An arginine projecting from a helix of the target, a PAS sensor domain-containing protein from Chloroflexota, lay among several binder side chains in the starting model of a 93-residue minibinder. Every structure and outcome described here was computed, and none was tested by experiment.

Target sequence: MEHDEIYRTIMDASPEATVWAGADGMIRYWNQGAEEMFGFTRDEALGQSLDLIIPENLRARHWEGYDRVMVKGEPSRYGRREMLKVPALRKDGTRMSVEFTLQMVQHPEHGLTAVAVLRDASEAFNELRELRKQLAVFQAAAKDAPAT

Starting binder: MSEEIKKEFREFKGLLEDMEKEATDPEERREVEELAELLARVEEMIENGGDREEIEEYLRALSEFVEYATAGGFSEYAIYLEDVIDAIREYIR

The two are predicted to dock like this:
């Protein structure tokens, strides 16, 4: 009893975003970290499709992979320690880069549940892209420099 | 080629189009071009009824370059590209 309460408190208040979704792709859990990361409150997110945070151009491919595991029962191709990377959307429509681990858990009342622990990787991702842009400019300038 | 496998090639090409739009420098554009070339070689081998071992060799080269490109600026596409490669690999098995 007390252990169940402390686990809920830790998960709910965690700065690490945690999202659960069922076989139907509907959000079943959305903690404070997820609210802060994506901008949707728990009340706004619960019961909504994961489409809420997936860029439109990637939704079809996401659902093909998701349904293969969650509906057709195929084994996940990803280990629970593997860090996955995808683009995502905030509530204000801005694009973000997300890193996450994924675990499948059998929920006693709701069945097979996808559990993601996520972090916003946008700052590091954008910094890396900016550095690559600067390097490409320097390399192009060096090749065009006059020989003297 | 069957419509199932043609769908996978179209999906890979669609991903490459999205990546090209998002490419921020000439190196990323070259990576998309190399992925497109490798994909085309796999597609040609399958269409021409090529040897299964040769097709696997081109698929491995494609997969290795996906790992290279997604270790950098295209890391957000790794899951999607790998899923398509796996589907093509299942087709030729």
């Amino acid at each position: 009893m007390e252990h169940d309460e402390i686990y809920r408190t830790i998960m709910d208040a965690s700065p690490e975003a945690t999202v659960w979704a069922g076989a139907d792709g509907m959000i079943r859990y959305w903690n404070q970290g997820a609210e802060e990361m994506f901008g949707f409150t728990r009340d706004e997110a619960l019961g909504q499709s994961l489409d809420l945070i997936i860029p439109e151009n990637l939704r079809a491919r996401h659902w093909e992979g998701y349904d293969r595991v969650m509906v057709k029962g195929e084994p996940s191709r990803y280990g629970r320690r593997e860090m996955l990377k995808v683009p995502a959307l905030r509530k204000d429509g801005t694009r973000m880069s997300v890193e996450f681990t994924l675990q499948m858990v059998q929920h006693p009342e709701h069945g097979l549940t996808a559990v993601a622990v996520l972090r916003d990787a946008s700052e590091a991702f954008n910094e890396l892209r900016e550095l690559r842009k600067q390097l490409a400019v320097f390399q192009a300038a060096a090749k065009d420099a006059p020989a003297t | 080629m069957s419509e199932e496998i043609k769908k996978e090639f179209r999906e890979f090409k669609g991903l490459l189009e999205d990546m090209e739009k998002e490419a921020t420098d000439p190196e990323e554009r070259r990576e998309v071009e190399e992925l497109a070339e490798l994909l085309a070689r796999v597609e040609e081998m399958i269409e021409n009824g090529g040897d299964r071992e040769e097709i696997e060799e081109y698929l491995r080269a494609l997969s290795e370059f996906v790992e290279y490109a997604t270790a950098g600026g295209f890391s957000e596409y790794a899951i999607y590209l790998e899923d398509v490669i796996d589907a093509i690999r299942e087709y030729i098995r």

That arginine, R61, paired with E8 and E11 on binder helix 1. On helix 4, binder Y80 rested against target L58, R61, H62 and V86. Each variant was built on and compared with the reference, the best design up to that point.

The modeled complex suggested that A87D, in helix 4, greatly tightened binding. The alanine had made no lasting contact, whereas the aspartate formed salt bridges with target R61, R68 and R77, and binder D83 also engaged R68. Placing a carboxylate among these arginines apparently outweighed any repulsion from nearby target E64. This variant became the reference.

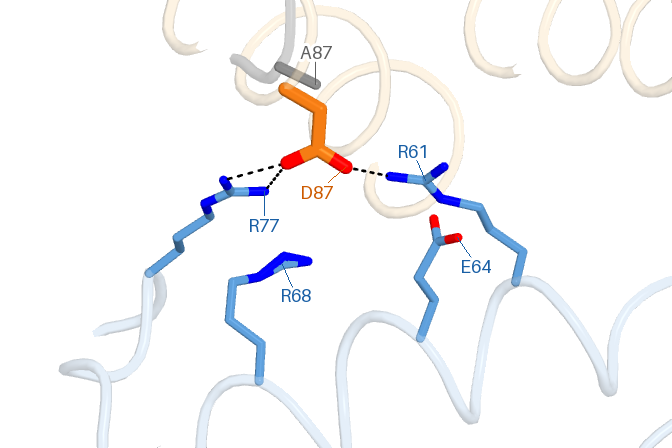
A87D is shown with the old side chain in gray, the new one in orange, and target R61, E64, R68 and R77 in blue. These views use one predicted model apiece and draw its polar contacts as dashes; the text counts only contacts that most of the models share.

The variant combining L15I and E22Y, both in helix 1, was predicted to bind much more strongly. L15 had only grazed target L58, while I15 packed against L58 and R61. Y22 lay against target R95, giving up the glutamate's salt bridge there and a backbone hydrogen bond to R129. Better nonpolar packing may have compensated, although neither mutation could be credited alone. Both were carried forward.

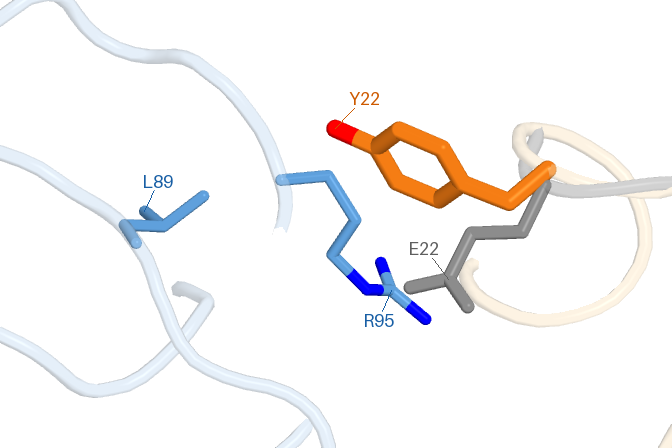
E22Y is shown near target L89 and R95, with the old binder laid onto the new pose.

G72P, in the loop before helix 4, pushed predicted binding downward. The proline packed against target R132, which the glycine had hardly reached, but packing was lost between binder E11 and target R61 and between binder I79 and target V86. Proline's restricted backbone may have disturbed the loop and shifted the helices. The reference was retained.

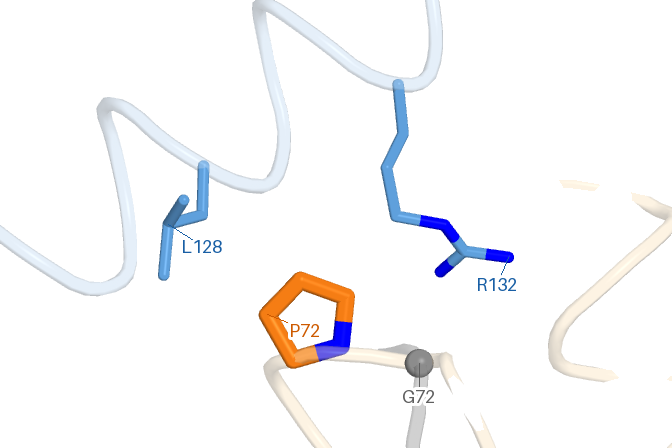
G72P is shown with target L128 and R132.

For E8D in helix 1 together with Y77I in helix 4, the computed outcome was far weaker binding. No reliable pose emerged, so the new contacts were unknown. Binder E8 had paired with target R61, and binder Y77 had packed on target L58 and P87 while hydrogen bonding to R95. Aspartate has a shorter reach, and isoleucine lacks both ring and hydroxyl, but their effects could not be separated. Neither was kept.

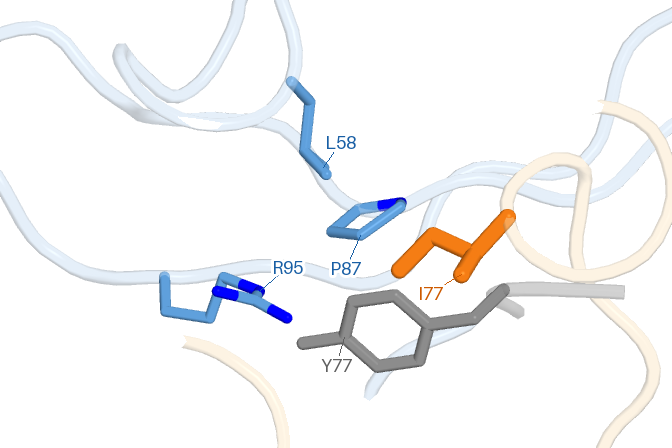
Y77I is shown near target L58, P87 and R95, with the variant laid onto the earlier design's pose.

Modeling indicated that D18S, in helix 1, loosened binding considerably. Serine still touched target L58 but lost the aspartate's salt bridge to R95, and binder I79 slipped from target Y78 and V86 toward L84. The charge pair may have helped seat the binder as a whole. D18 was retained.

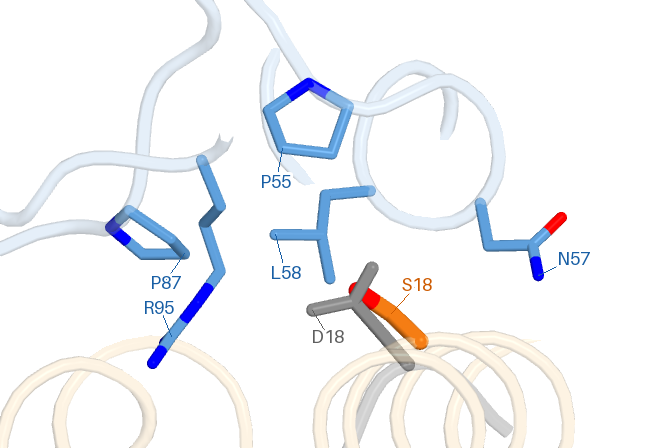
D18S is shown with target P55, N57, L58, P87 and R95.

The E28N variant, altered in helix 2, was expected to bind less strongly than the reference. The glutamate had formed salt bridges with target R129 and R132, whereas the shorter, neutral asparagine held no stable contact. Binder D18 also lost its pairing with target R95. This basic target helix seemed to favor an acidic partner, and E28 stayed.

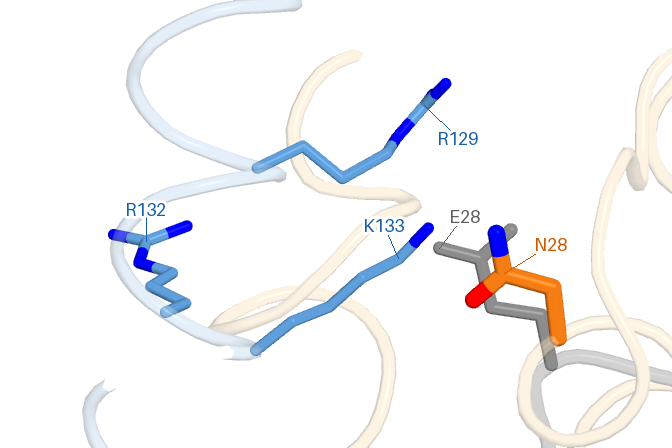
E28N is shown with target R129, R132 and K133.

V84S, in helix 4, moved predicted binding upward. The valine had packed against target R61, and the serine hydrogen bonded to it instead. Binder D83 left R61 and gained a hydrogen bond to target Y78, while the salt bridge from binder K7 to target E64 disappeared. A small hydroxyl plausibly suited the charged end of R61 better than a branched hydrocarbon did. This variant became the reference.

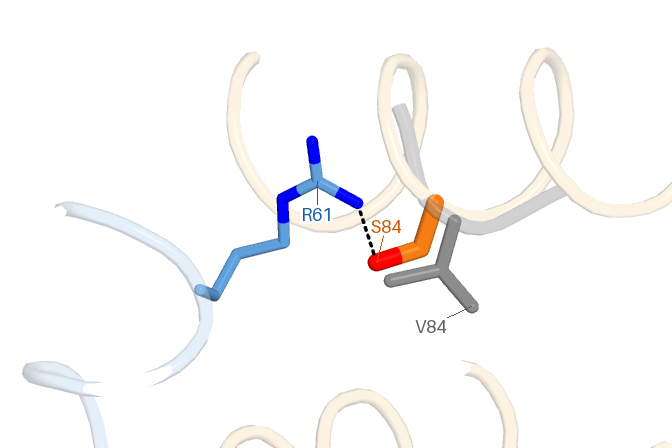
V84S is shown with target R61.

For E76L, in helix 4, the prediction was binding on par with the reference. Leucine gave up a salt bridge to target R95 and a hydrogen bond to S97, but kept the packing on V86, P87 and F125 and extended it to K85 and S97. Added packing may have balanced the polar losses. The mutation was not adopted.

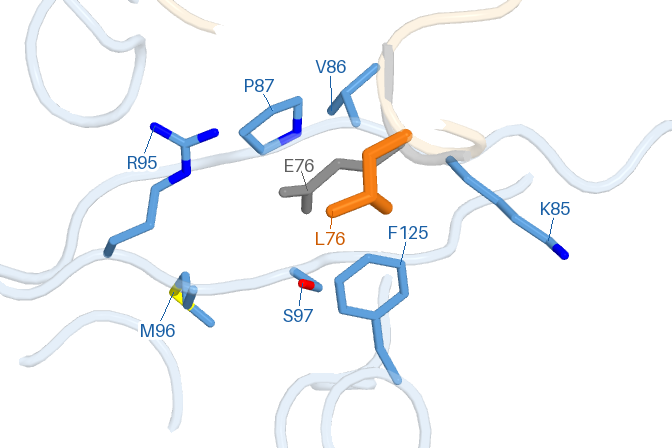
E76L is shown with target K85, V86, P87, R95, M96, S97 and F125.

The model suggested that E11I, in helix 1, left binding essentially unchanged. Both side chains packed on target A60, R61 and E64. Isoleucine removed a salt bridge to R61 but also a like-charge approach to E64, and these effects possibly canceled. E11 remained.

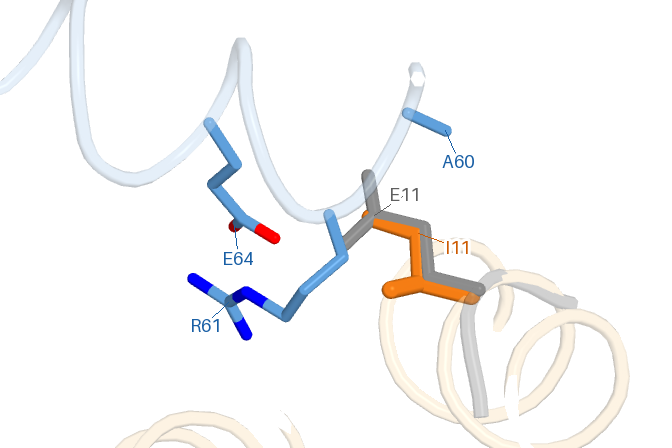
E11I is shown with target A60, R61 and E64.

The S75E variant, changed in helix 4, appeared in the prediction to bind about as strongly as the reference. Serine had only brushed target K85 and F125, while glutamate packed against K85 and formed a salt bridge with it. Binder T24 lost its packing on target R129. The new ion pair may have gained little over hydration, and it was not kept.

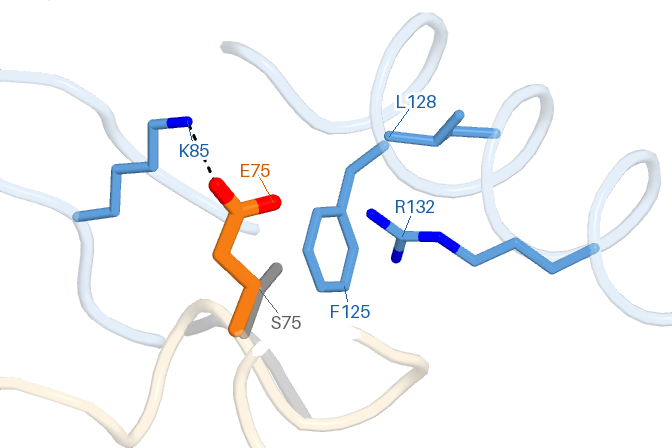
S75E is shown with target K85, F125, L128 and R132.

T24E, in the loop after helix 1, moved predicted binding in neither direction. Threonine had packed on target R129 and hydrogen bonded to K133; glutamate kept the packing and formed salt bridges with both. Binder D25 and E28 already paired with these residues in the reference, so further charge was perhaps redundant. T24 was retained.

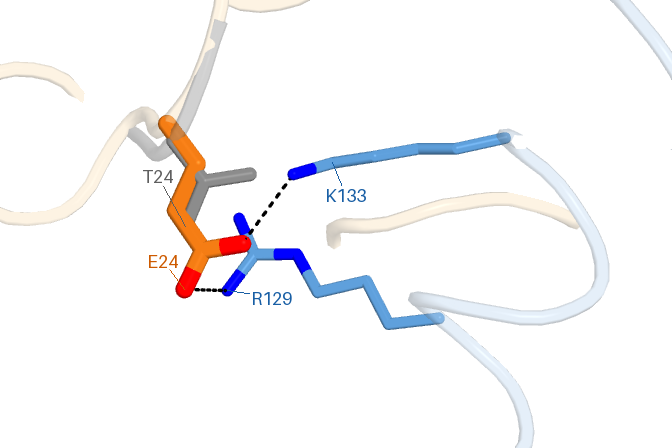
T24E is shown with target R129 and K133.

With E17Y, in helix 1, computed binding matched that of the reference. The tyrosine packed on target N57, which the glutamate had scarcely touched, and binder D18 also came against N57. These contacts were probably too peripheral to matter, and the reference stood.

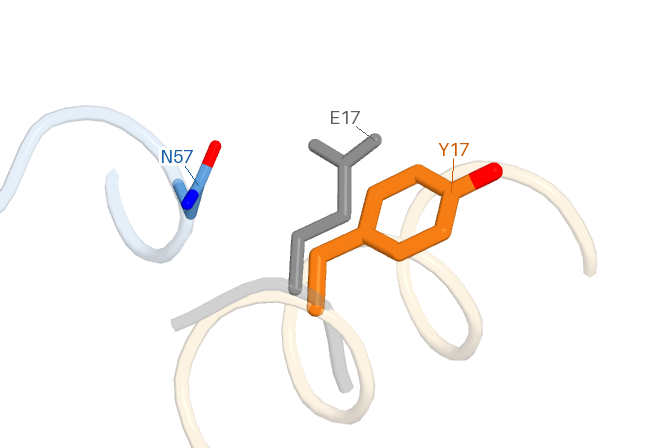
E17Y is shown with target N57.

The modeled complex indicated that E8K, in helix 1, did not appreciably change binding. Reversing the charge exchanged a salt bridge with target R61 for one with E64, and a like-charge neighbor, E64, for another, R68. The mixed charges here seemed to accommodate either sign. This cast more suspicion on Y77I in the earlier double mutant, without clearing E8D. E8 was kept.

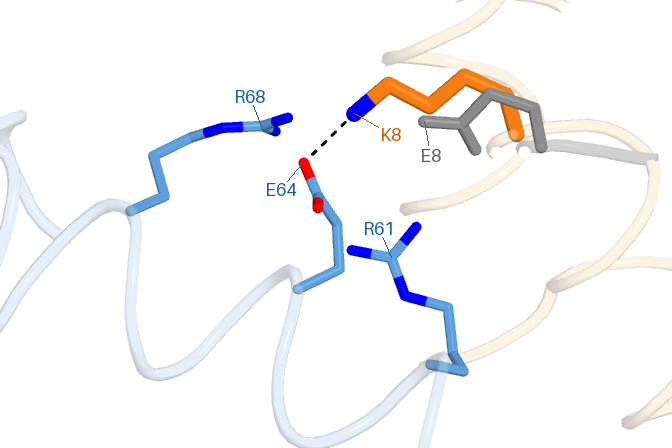
E8K is shown with target R61, E64 and R68.

The G72A variant was predicted to bind about as well as the reference. Alanine packed on target R132 in place of the glycine's backbone hydrogen bond to it. Tolerance of a methyl group in this loop supported the idea that the proline's rigidity or bulk had been the difficulty. Glycine was retained.

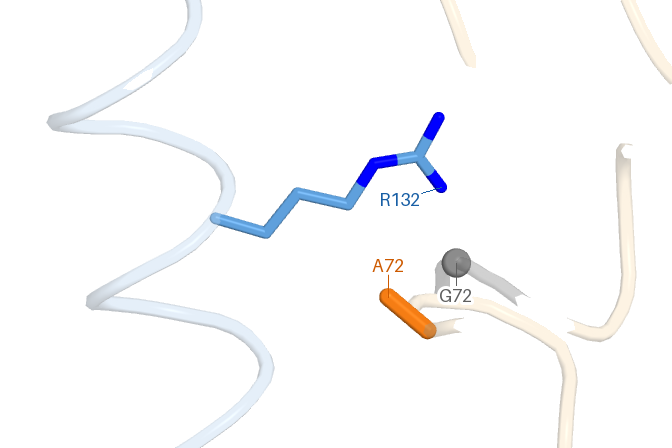
G72A is shown with target R132.

E76T, in helix 4, left predicted binding level. Like leucine, threonine lost the polar bonds to target R95 and S97 while packing on K85, V86, P87 and F125. Covering this strand surface therefore seemed possible with or without a charge. The reference was unchanged.

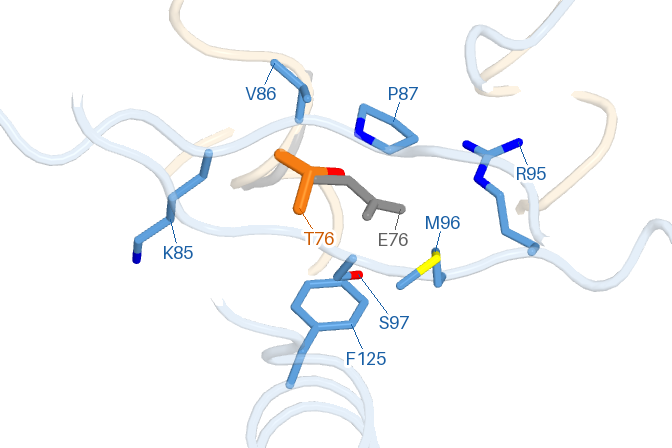
E76T is shown with target K85, V86, P87, R95, M96, S97 and F125.

The best design overall carried L15I, E22Y, V84S and A87D. Its interface was modeled with confidence, and it was predicted to bind far better than the starting binder.

Final binder: MSEEIKKEFREFKGILEDMEKYATDPEERREVEELAELLARVEEMIENGGDREEIEEYLRALSEFVEYATAGGFSEYAIYLEDSIDDIREYIR

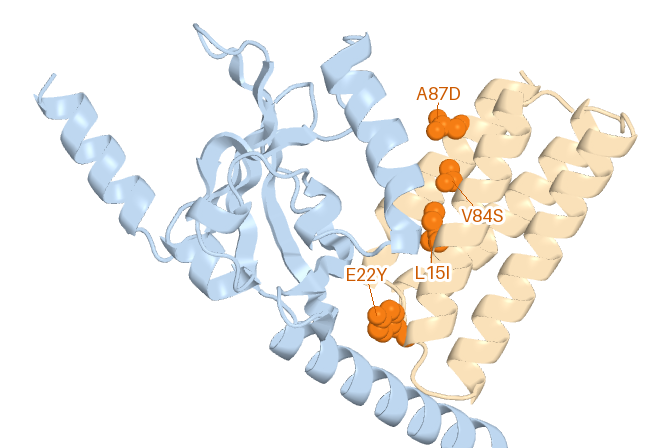
The whole final complex is shown with the target in pale blue, the binder in pale orange, and side chains differing from the start as orange spheres.

Taken together, the predictions favored acidic binder side chains at particular basic sites: D87 among target R61, R68 and R77, D18 at R95, and E28 at R129. Beside target R61, they preferred a small hydrogen-bonding residue at binder position 84. Binder I15 and Y22, favored as a pair, packed on target L58, R61 and R95. Binder Y77, I79 and Y80 covered the nonpolar surface around target L58, L84, V86 and P87, although none was mutated alone. Binder positions 8, 11 and 76 tolerated quite different chemistry, and added contacts at 17, 24 and 75 brought no predicted gain. The changes to avoid, according to the models, were loss of the acid at binder position 18 or 28, proline at 72, and E8D combined with Y77I.